# Mutations in an antibody Fv against Cas1

The target was the bacterial CRISPR-associated endonuclease Cas1.

Target sequence (residues named without a prefix): MTARRMYALRLGEVLPHRDLNVLRGIEGARMKEAYALWANRIGIEWRGRCYDRANPNAADLPNQALNHAASAVEAAAAIAVTATSTIPQLGFIHEDAGHSFVLDIADLYRDAVIIPCAFKAARRIHEHPGENIERTTRRLTGKVLSDQNVIPEMIERIKALIEGHD

Starting Fv (heavy chain H: and light chain L:, each numbered sequentially): VH: QVQLVQSGAEVKKPGASVKVSCKASGYGFSGYAIHWVRQAPGQGLEWMGYIDLLDDFTKYNEKFKGKATMTSDTSASTAYMELSSLRSDDTAVYYCARPSGIFEPLEYWGQGTTVTVSS VL: DIVMTQSPSTLSASVGDRVTITCKASQSVHKVLAWYQQKPGKAPKLLISDASKLQSGVPSRFSGSGSGTEFTLTISSLQPDDFATYFCQQYFKPPYTFGQGTKLEIK

Predicted starting complex, target first:
Amino acid sequence: MTARRMYALRLGEVLPHRDLNVLRGIEGARMKEAYALWANRIGIEWRGRCYDRANPNAADLPNQALNHAASAVEAAAAIAVTATSTIPQLGFIHEDAGHSFVLDIADLYRDAVIIPCAFKAARRIHEHPGENIERTTRRLTGKVLSDQNVIPEMIERIKALIEGHD
Amino acid sequence: QVQLVQSGAEVKKPGASVKVSCKASGYGFSGYAIHWVRQAPGQGLEWMGYIDLLDDFTKYNEKFKGKATMTSDTSASTAYMELSSLRSDDTAVYYCARPSGIFEPLEYWGQGTTVTVSS
Amino acid sequence: DIVMTQSPSTLSASVGDRVTITCKASQSVHKVLAWYQQKPGKAPKLLISDASKLQSGVPSRFSGSGSGTEFTLTISSLQPDDFATYFCQQYFKPPYTFGQGTKLEIK
Repeated sequence: MTARRMYALRLGEVLPHRDLNVLRGIEGARMKEAYALWANRIGIEWRGRCYDRANPNAADLPNQALNHAASAVEAAAAIAVTATSTIPQLGFIHEDAGHSFVLDIADLYRDAVIIPCAFKAARRIHEHPGENIERTTRRLTGKVLSDQNVIPEMIERIKALIEGHD
Repeated sequence: QVQLVQSGAEVKKPGASVKVSCKASGYGFSGYAIHWVRQAPGQGLEWMGYIDLLDDFTKYNEKFKGKATMTSDTSASTAYMELSSLRSDDTAVYYCARPSGIFEPLEYWGQGTTVTVSS
Repeated sequence: DIVMTQSPSTLSASVGDRVTITCKASQSVHKVLAWYQQKPGKAPKLLISDASKLQSGVPSRFSGSGSGTEFTLTISSLQPDDFATYFCQQYFKPPYTFGQGTKLEIK
């Protein structure tokens, strides 16, 4: 069994909704609920996930922020994956880890980092309309990544996935 | 490890103001909100609001708007709550608390600050 | 505001008893509910998050359940250390209101 396939199986144990056919149905409903819950907590207007780039007004700000926060956390996950591949006993991760593994690691932080940082950035733009949504989102997400030691935690989670395999 | 240490008890006369401090240690201060909760003698807990240091946002319970002002000094890792125009029914223990992550619930609590307003 | 109503207000029980405290919300808070324990002269201590997730270091005799508008805290075998006041709190939507509290007295 390749290291990539081993990690997909291990992540399936940690993320029980990763079965592609089942997860797509379950994730759709769970994601909608999570967005609505966080919008209420943070106090922003949320009209659902939107991909209409022709309308860049306030309805797009939370969606733009979600993309920017996700991108920042994916970059952090890529760093964590790379760092684990430079450890000699863990070097096989780099050889077999693909982009989908990086995304799986980043997804562990969707509710903890991505959504709250994105929605707080949208709230901040509402309070400070002269600020840029991308820069604000990356700044807030970067601060959380640093203050909560997210990259070291990602590294420890990756190490635990490996060590839990006989 | 995470610790919130509040300023000492205060005795004030009606009409005065008081500023309670909450010094944080053991974590990245600006990455978390600080909430304030009061408890009048023999009463339950009452949420007053929070200051979110990540984006400099303050949310007040409407009941305490105009009464409470929440501020911070990031260089001192300290949050403040000022109560103005004190009345005898402002007598309470005031707690600061920090959420367990970016958001609630409130896992870390200060020891409380007793504010007594008496004529 | 979402009103949180606890019952009973006071509960007397013996060591070893199973006790249940109920918290009702005036509107749905999904599972966004916490339970706290407070002993006299002390700050509240978080016991349970997300209606049912036991906090680290909290004895396993504590459990929580419920969703929407009705929630319970259960202590499966009451110990002398459990004498305290218990509060629920919704953190779904500001203001993040507490229930009025339930004082648990040991007979």

All structures and binding outcomes here were computed predictions of the interface and its quality, and none was tested by experiment.

## Design 1: phenylalanine in place of L:Val32

Phenylalanine in place of L:Val32 was predicted to boost binding. The valine, in CDR-L1, had only grazed Leu37 and Arg41, whereas the ring rested against Arg41. Arginine offers a long, partly flat surface, and the larger side chain probably covered it better. Contacts also shifted elsewhere: H:Gly31 and L:Phe92 gained backbone hydrogen bonds, while H:Tyr50 and H:Asp52 lost their links to Arg123. This design became the template, the best so far and the base for further mutations.

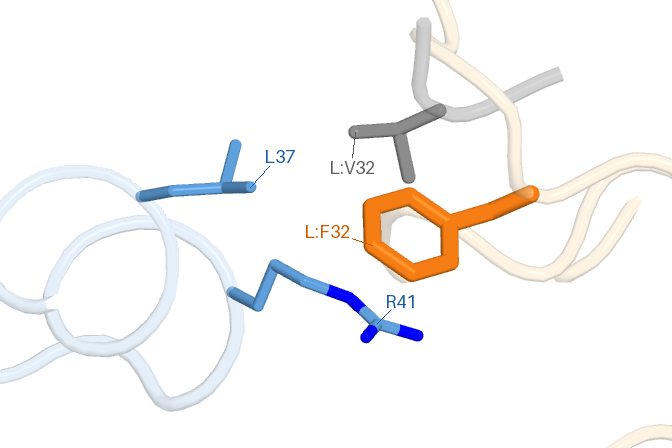
Phenylalanine (orange) in place of L:Val32 (gray), with target residues Leu37 and Arg41 in blue. Here and below, any dashes link polar atoms that lie close in one sampled model; the discussion ignores those that don't recur across predictions.

## Design 2: tyrosines in place of H:Leu54 and L:Phe92

With tyrosines in place of H:Leu54 and L:Phe92, the design ranked far worse than the template. In CDR-H2, the leucine had nestled among Leu140, Lys143 and Val144; the tyrosine kept only Leu140 of these and leaned on Lys120. In CDR-L3, L:Tyr92 retained Leu37 and hydrogen-bonded to Asn40, but gave up its packing and backbone bond with Arg41. Either loss could have mattered, and neither mutation was kept.

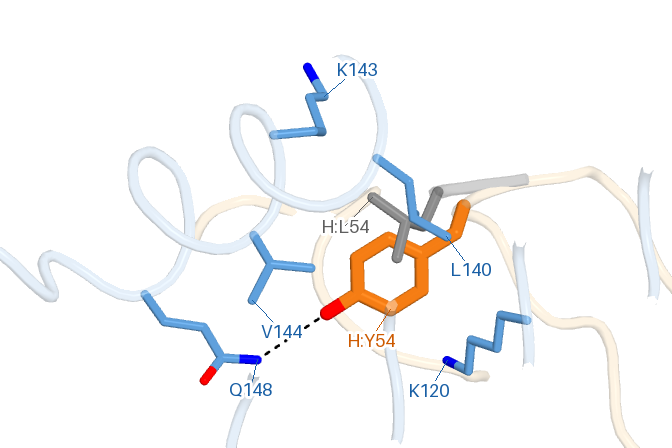
Tyrosine in place of H:Leu54, with target residues Lys120, Leu140, Lys143, Val144 and Gln148.

## Design 3: leucine in place of H:Gly101

Predicted affinity fell with leucine in place of H:Gly101. This CDR-H3 glycine had lain at the edge of Gln148, and the leucine merely brushed Gln148 and Ala112. Meanwhile, L:Phe92 lost its backbone hydrogen bond to Arg41. The added bulk bought little packing and may have disturbed a loop shape that glycine allowed, so the template stood.

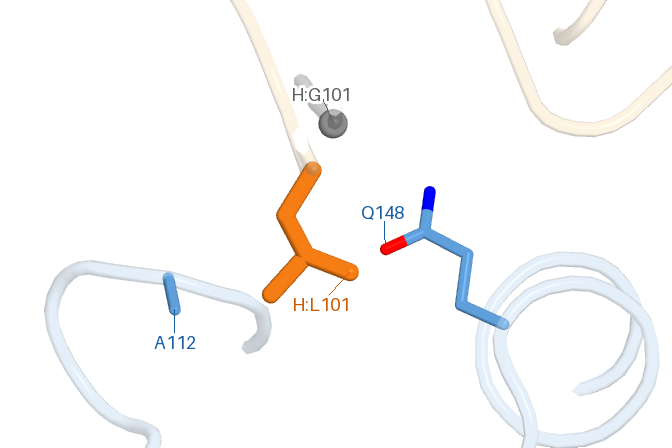
Leucine in place of H:Gly101, with target residues Ala112 and Gln148.

## Design 4: tryptophan in place of L:Tyr91

Tryptophan in place of L:Tyr91 was predicted to be harmful. Both residues made the same backbone hydrogen bond from CDR-L3 to Arg41, and no other contact changed, so the contacts did not explain the result. The tyrosine stayed.

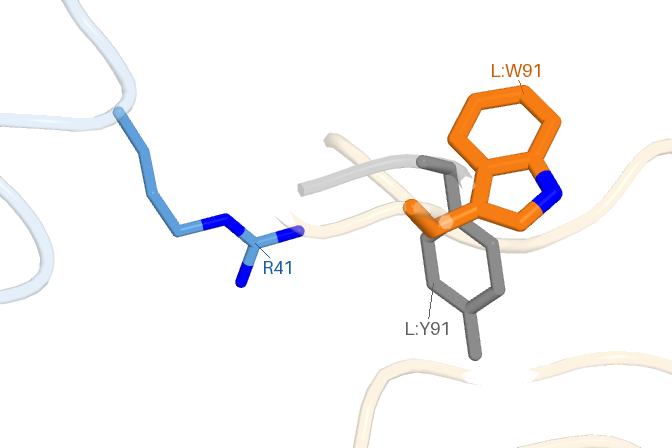
Tryptophan in place of L:Tyr91, with target residue Arg41.

## Design 5: tyrosine in place of H:Leu54, glutamate in place of L:Tyr91

A design with tyrosine in place of H:Leu54 and glutamate in place of L:Tyr91 was predicted to bind far worse and was dropped. In the template, these positions had supplied packing around Leu140 and a backbone bond to Arg41. The mutant could not be placed reliably on the target, leaving no new contacts to interpret and no way to divide the blame.

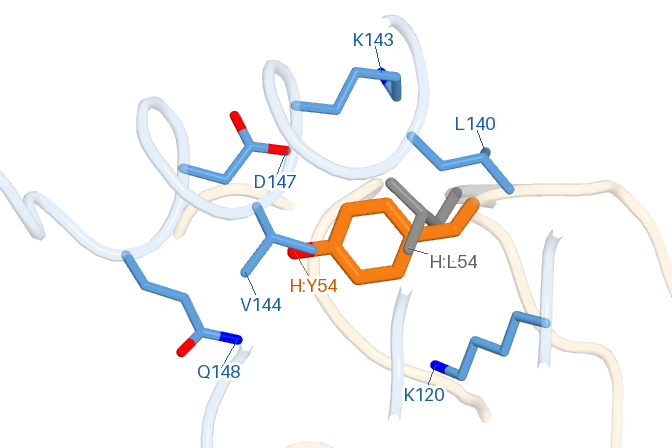
Tyrosine in place of H:Leu54, with target residues including Leu140, Lys143 and Val144.

## Design 6: leucine in place of L:Phe92

Leucine in place of L:Phe92 ranked worse. It preserved the packing and backbone bond with Arg41 but no longer reached Leu37, and L:His30 lost its hold on Leu37 too. Covering that hydrophobic residue therefore appeared to matter, and the template kept its phenylalanine.

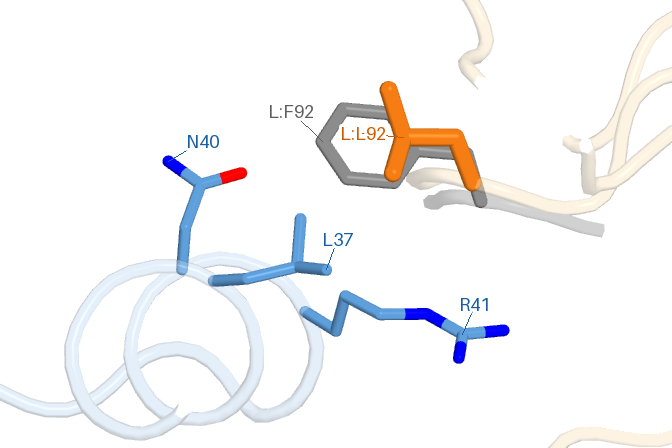
Leucine in place of L:Phe92, with target residues Leu37, Asn40 and Arg41.

## Design 7: asparagines in place of H:Gly101 and L:Lys93

Together, asparagines in place of H:Gly101 and L:Lys93 were predicted to diminish binding. L:Asn93 formed a hydrogen bond to Asn40, where the lysine had made no lasting contact. H:Asn101, like the glycine, hardly met Gln148, and H:Gly31 lost its backbone bond to that residue. A preference for glycine at H:101 would fit both this design and design 3, although the paired mutation left that unproven. Both mutations were discarded.

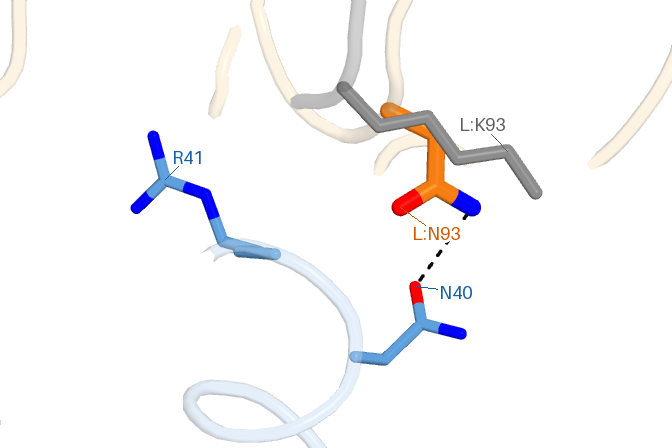
Asparagine in place of L:Lys93, with target residues Asn40 and Arg41.

## Design 8: alanine in place of H:Pro105, tyrosine in place of L:His30

Predicted affinity rose with alanine in place of H:Pro105 and tyrosine in place of L:His30. The tyrosine lay against Leu37, as the histidine had, while neither residue at H:105 in CDR-H3 engaged the target steadily. Elsewhere, H:Leu54 and H:Asp55 settled against Lys120, and L:Lys93 gained a hydrogen bond to Asn40. The larger ring may have covered Leu37 better, or removing proline may have relaxed the loop; their effects were not separated. Both entered the template.

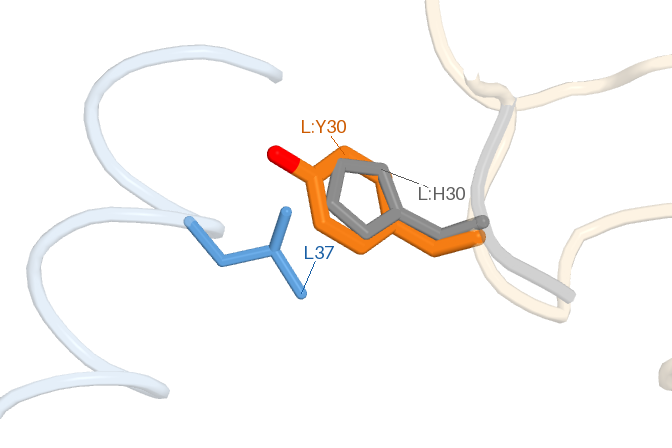
Tyrosine in place of L:His30, with target residue Leu37.

## Design 9: tyrosine in place of H:Leu54

On its own, tyrosine in place of H:Leu54 ranked far worse than the new template. The leucine had contacted Lys120, Leu140, Lys143 and Val144 and made a backbone bond to Lys143, whereas the mutant yielded no trustworthy binding geometry. This patch of aliphatic residues and lysine stems probably suited a compact hydrophobe better than a long ring with a polar tip. The same mutation may thus have accounted for much of the loss in designs 2 and 5. Leucine was retained.

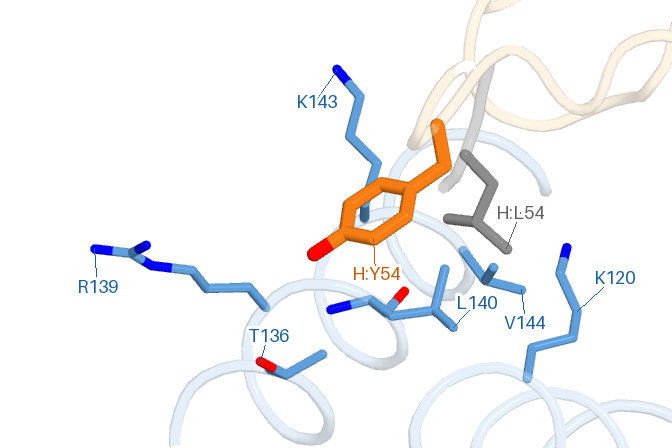
Tyrosine in place of H:Leu54, with target residues including Lys120, Leu140, Lys143 and Val144.

## Design 10: threonine in place of H:Gly28, glutamate in place of H:Phe57, leucine in place of H:Phe103

With threonine in place of H:Gly28, glutamate in place of H:Phe57 and leucine in place of H:Phe103, the Fv was predicted to bind better. In CDR-H1, the threonine pressed against Asp147, which the glycine had scarcely reached, and nearby H:Ser30 gained a hydrogen bond to it. In CDR-H2, packing against Arg123 and Glu127 gave way to salt bridges from H:Glu57 to Lys120 and Arg123, a natural match for two positive charges.

In CDR-H3, H:Leu103 kept the contact with Trp38 and the backbone bond to Arg41, while its other packing moved from Ile42 and Lys120 to Arg41. The salt bridges were a plausible source of the gain, but no single mutation could be credited. All three were carried into the template.

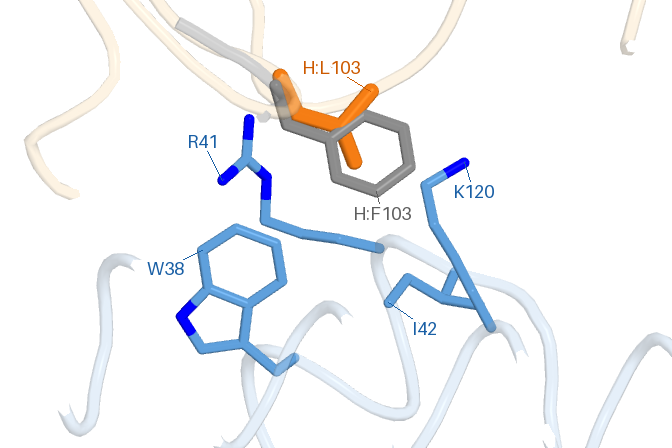
Leucine in place of H:Phe103, with target residues Trp38, Arg41, Ile42 and Lys120.

## Design 11: glycine in place of H:Thr28

Restoring glycine in place of H:Thr28 was predicted to be harmless, with the ranking about unchanged. Packing against Asp147 faded and H:Ser30 lost its bonds to Lys143 and Asp147, but H:Gly31 regained a backbone bond to Asp147 and H:Asp55 one to Arg124. These exchanges may have cancelled out, suggesting that design 10 owed its gain mainly to one or both of its other mutations. The template kept the threonine.

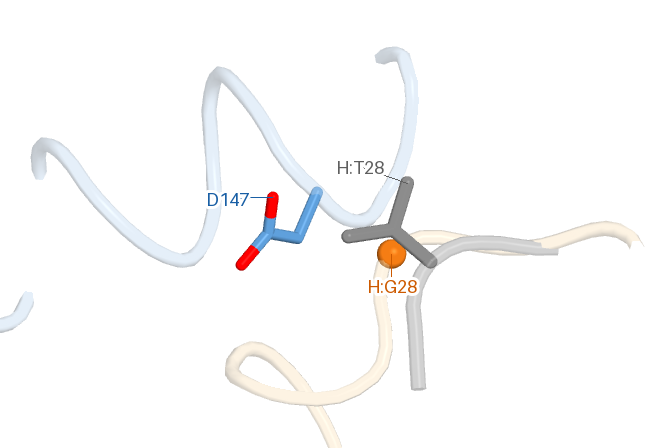
Glycine in place of H:Thr28, with target residue Asp147.

## Design 12: glutamate in place of H:Tyr32

Glutamate in place of H:Tyr32 was predicted to diminish binding and was not adopted. The CDR-H1 ring had rested on Gln148, and the glutamate hydrogen-bonded to it instead. Despite some gains elsewhere, the backbone bonds from H:Gly31 to Gln148 and H:Leu54 to Lys143 disappeared, as did the salt bridge from H:Glu57 to Lys120. The new bond probably could not repay the lost packing, and a negative charge near Asp147 may have added to the cost.

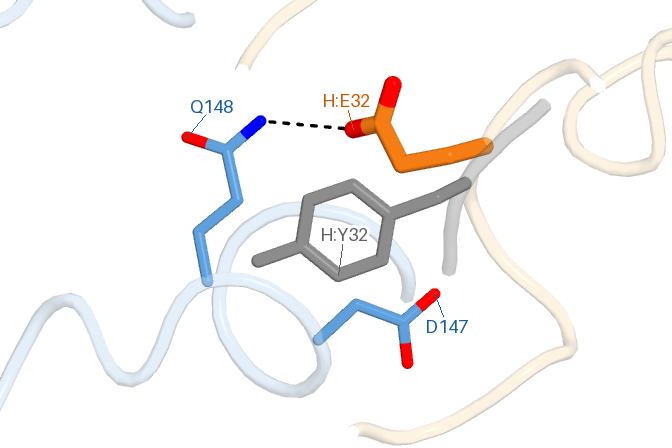
Glutamate in place of H:Tyr32, with target residues Asp147 and Gln148.

## Design 13: phenylalanine in place of H:Leu53

Predicted affinity held roughly steady with phenylalanine in place of H:Leu53. The CDR-H2 leucine had made a backbone hydrogen bond to Lys143, which the phenylalanine only skimmed, and H:Ser30 and H:Leu54 also lost their backbone bonds to that lysine. No new contact explained this tolerance, so those bonds may have contributed little. The template was left alone.

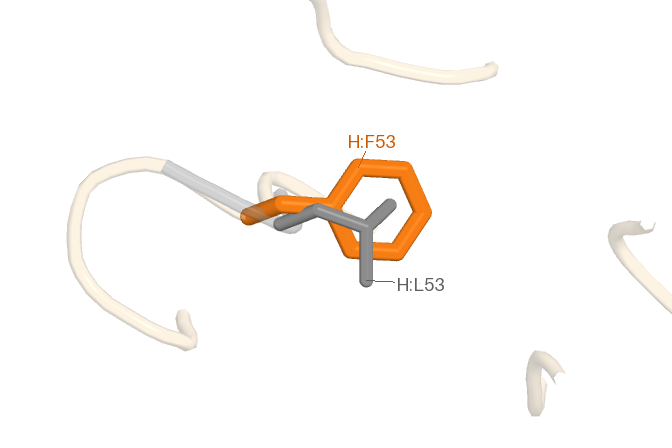
Phenylalanine in place of H:Leu53, with no target residue near enough to be drawn.

## Design 14: histidine in place of H:Gly31

Histidine in place of H:Gly31 ranked far worse and was not kept. The glycine's backbone bond to Gln148 was replaced by packing against Lys143 and Asp147 and a hydrogen bond to Asp147. However, H:Thr28 and H:Ser30 lost their own contacts with that pair. Similar losses were tolerated in design 11, so they hardly explained so large a fall. Possibly CDR-H1 needed a glycine here to sit close to the helix without strain.

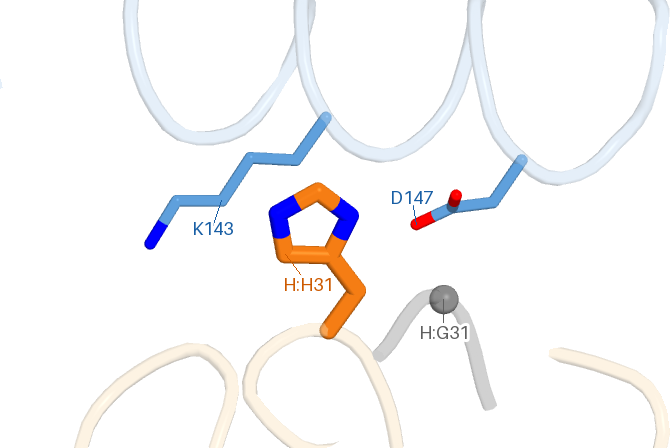
Histidine in place of H:Gly31, with target residues Lys143 and Asp147.

## The overall best and what the predictions favored

Design 10 was the overall best and ranked far better than the start. It carried H:Thr28, H:Glu57, H:Leu103, H:Ala105, L:Tyr30 and L:Phe32, and its interface was predicted with confidence.

Final Fv: VH: QVQLVQSGAEVKKPGASVKVSCKASGYTFSGYAIHWVRQAPGQGLEWMGYIDLLDDETKYNEKFKGKATMTSDTSASTAYMELSSLRSDDTAVYYCARPSGILEALEYWGQGTTVTVSS VL: DIVMTQSPSTLSASVGDRVTITCKASQSVYKFLAWYQQKPGKAPKLLISDASKLQSGVPSRFSGSGSGTEFTLTISSLQPDDFATYFCQQYFKPPYTFGQGTKLEIK

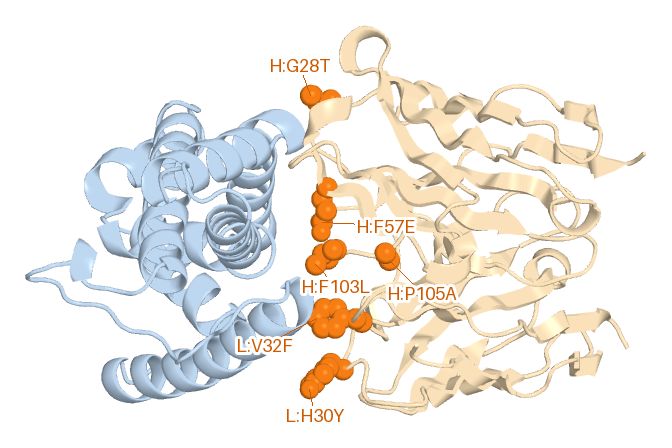
The whole final complex, with the target in pale blue, the binder in pale orange and side chains that differ from the start as orange spheres.

Against the target's Leu37 and Arg41, the predictions favored aromatic side chains: L:Tyr30, L:Phe32 and L:Phe92, with tyrosine preferred over tryptophan at L:91. On the heavy chain, they favored aliphatic H:Leu54 against Leu140, Lys143 and Val144, and the ring of H:Tyr32 on Gln148. The best model also placed hydrophobic H:Ile102 and H:Leu103 against Pro116 and Trp38, respectively. Acidic H:Asp52, H:Asp55 and H:Glu57 surrounded Lys120, with the glutamate also reaching Arg123, although none of these five positions was varied alone.

H:28 and H:53 tolerated the alternatives tried. The predictions disfavored tyrosine at H:54 and histidine at H:31 most strongly, and also went against added bulk at H:101, glutamate at H:32 and leucine at L:92. Several designs that ranked worse had gained a hydrogen bond, so the predictions appeared to favor preserving close packing and the glycines at H:31 and H:101 over adding an isolated polar contact.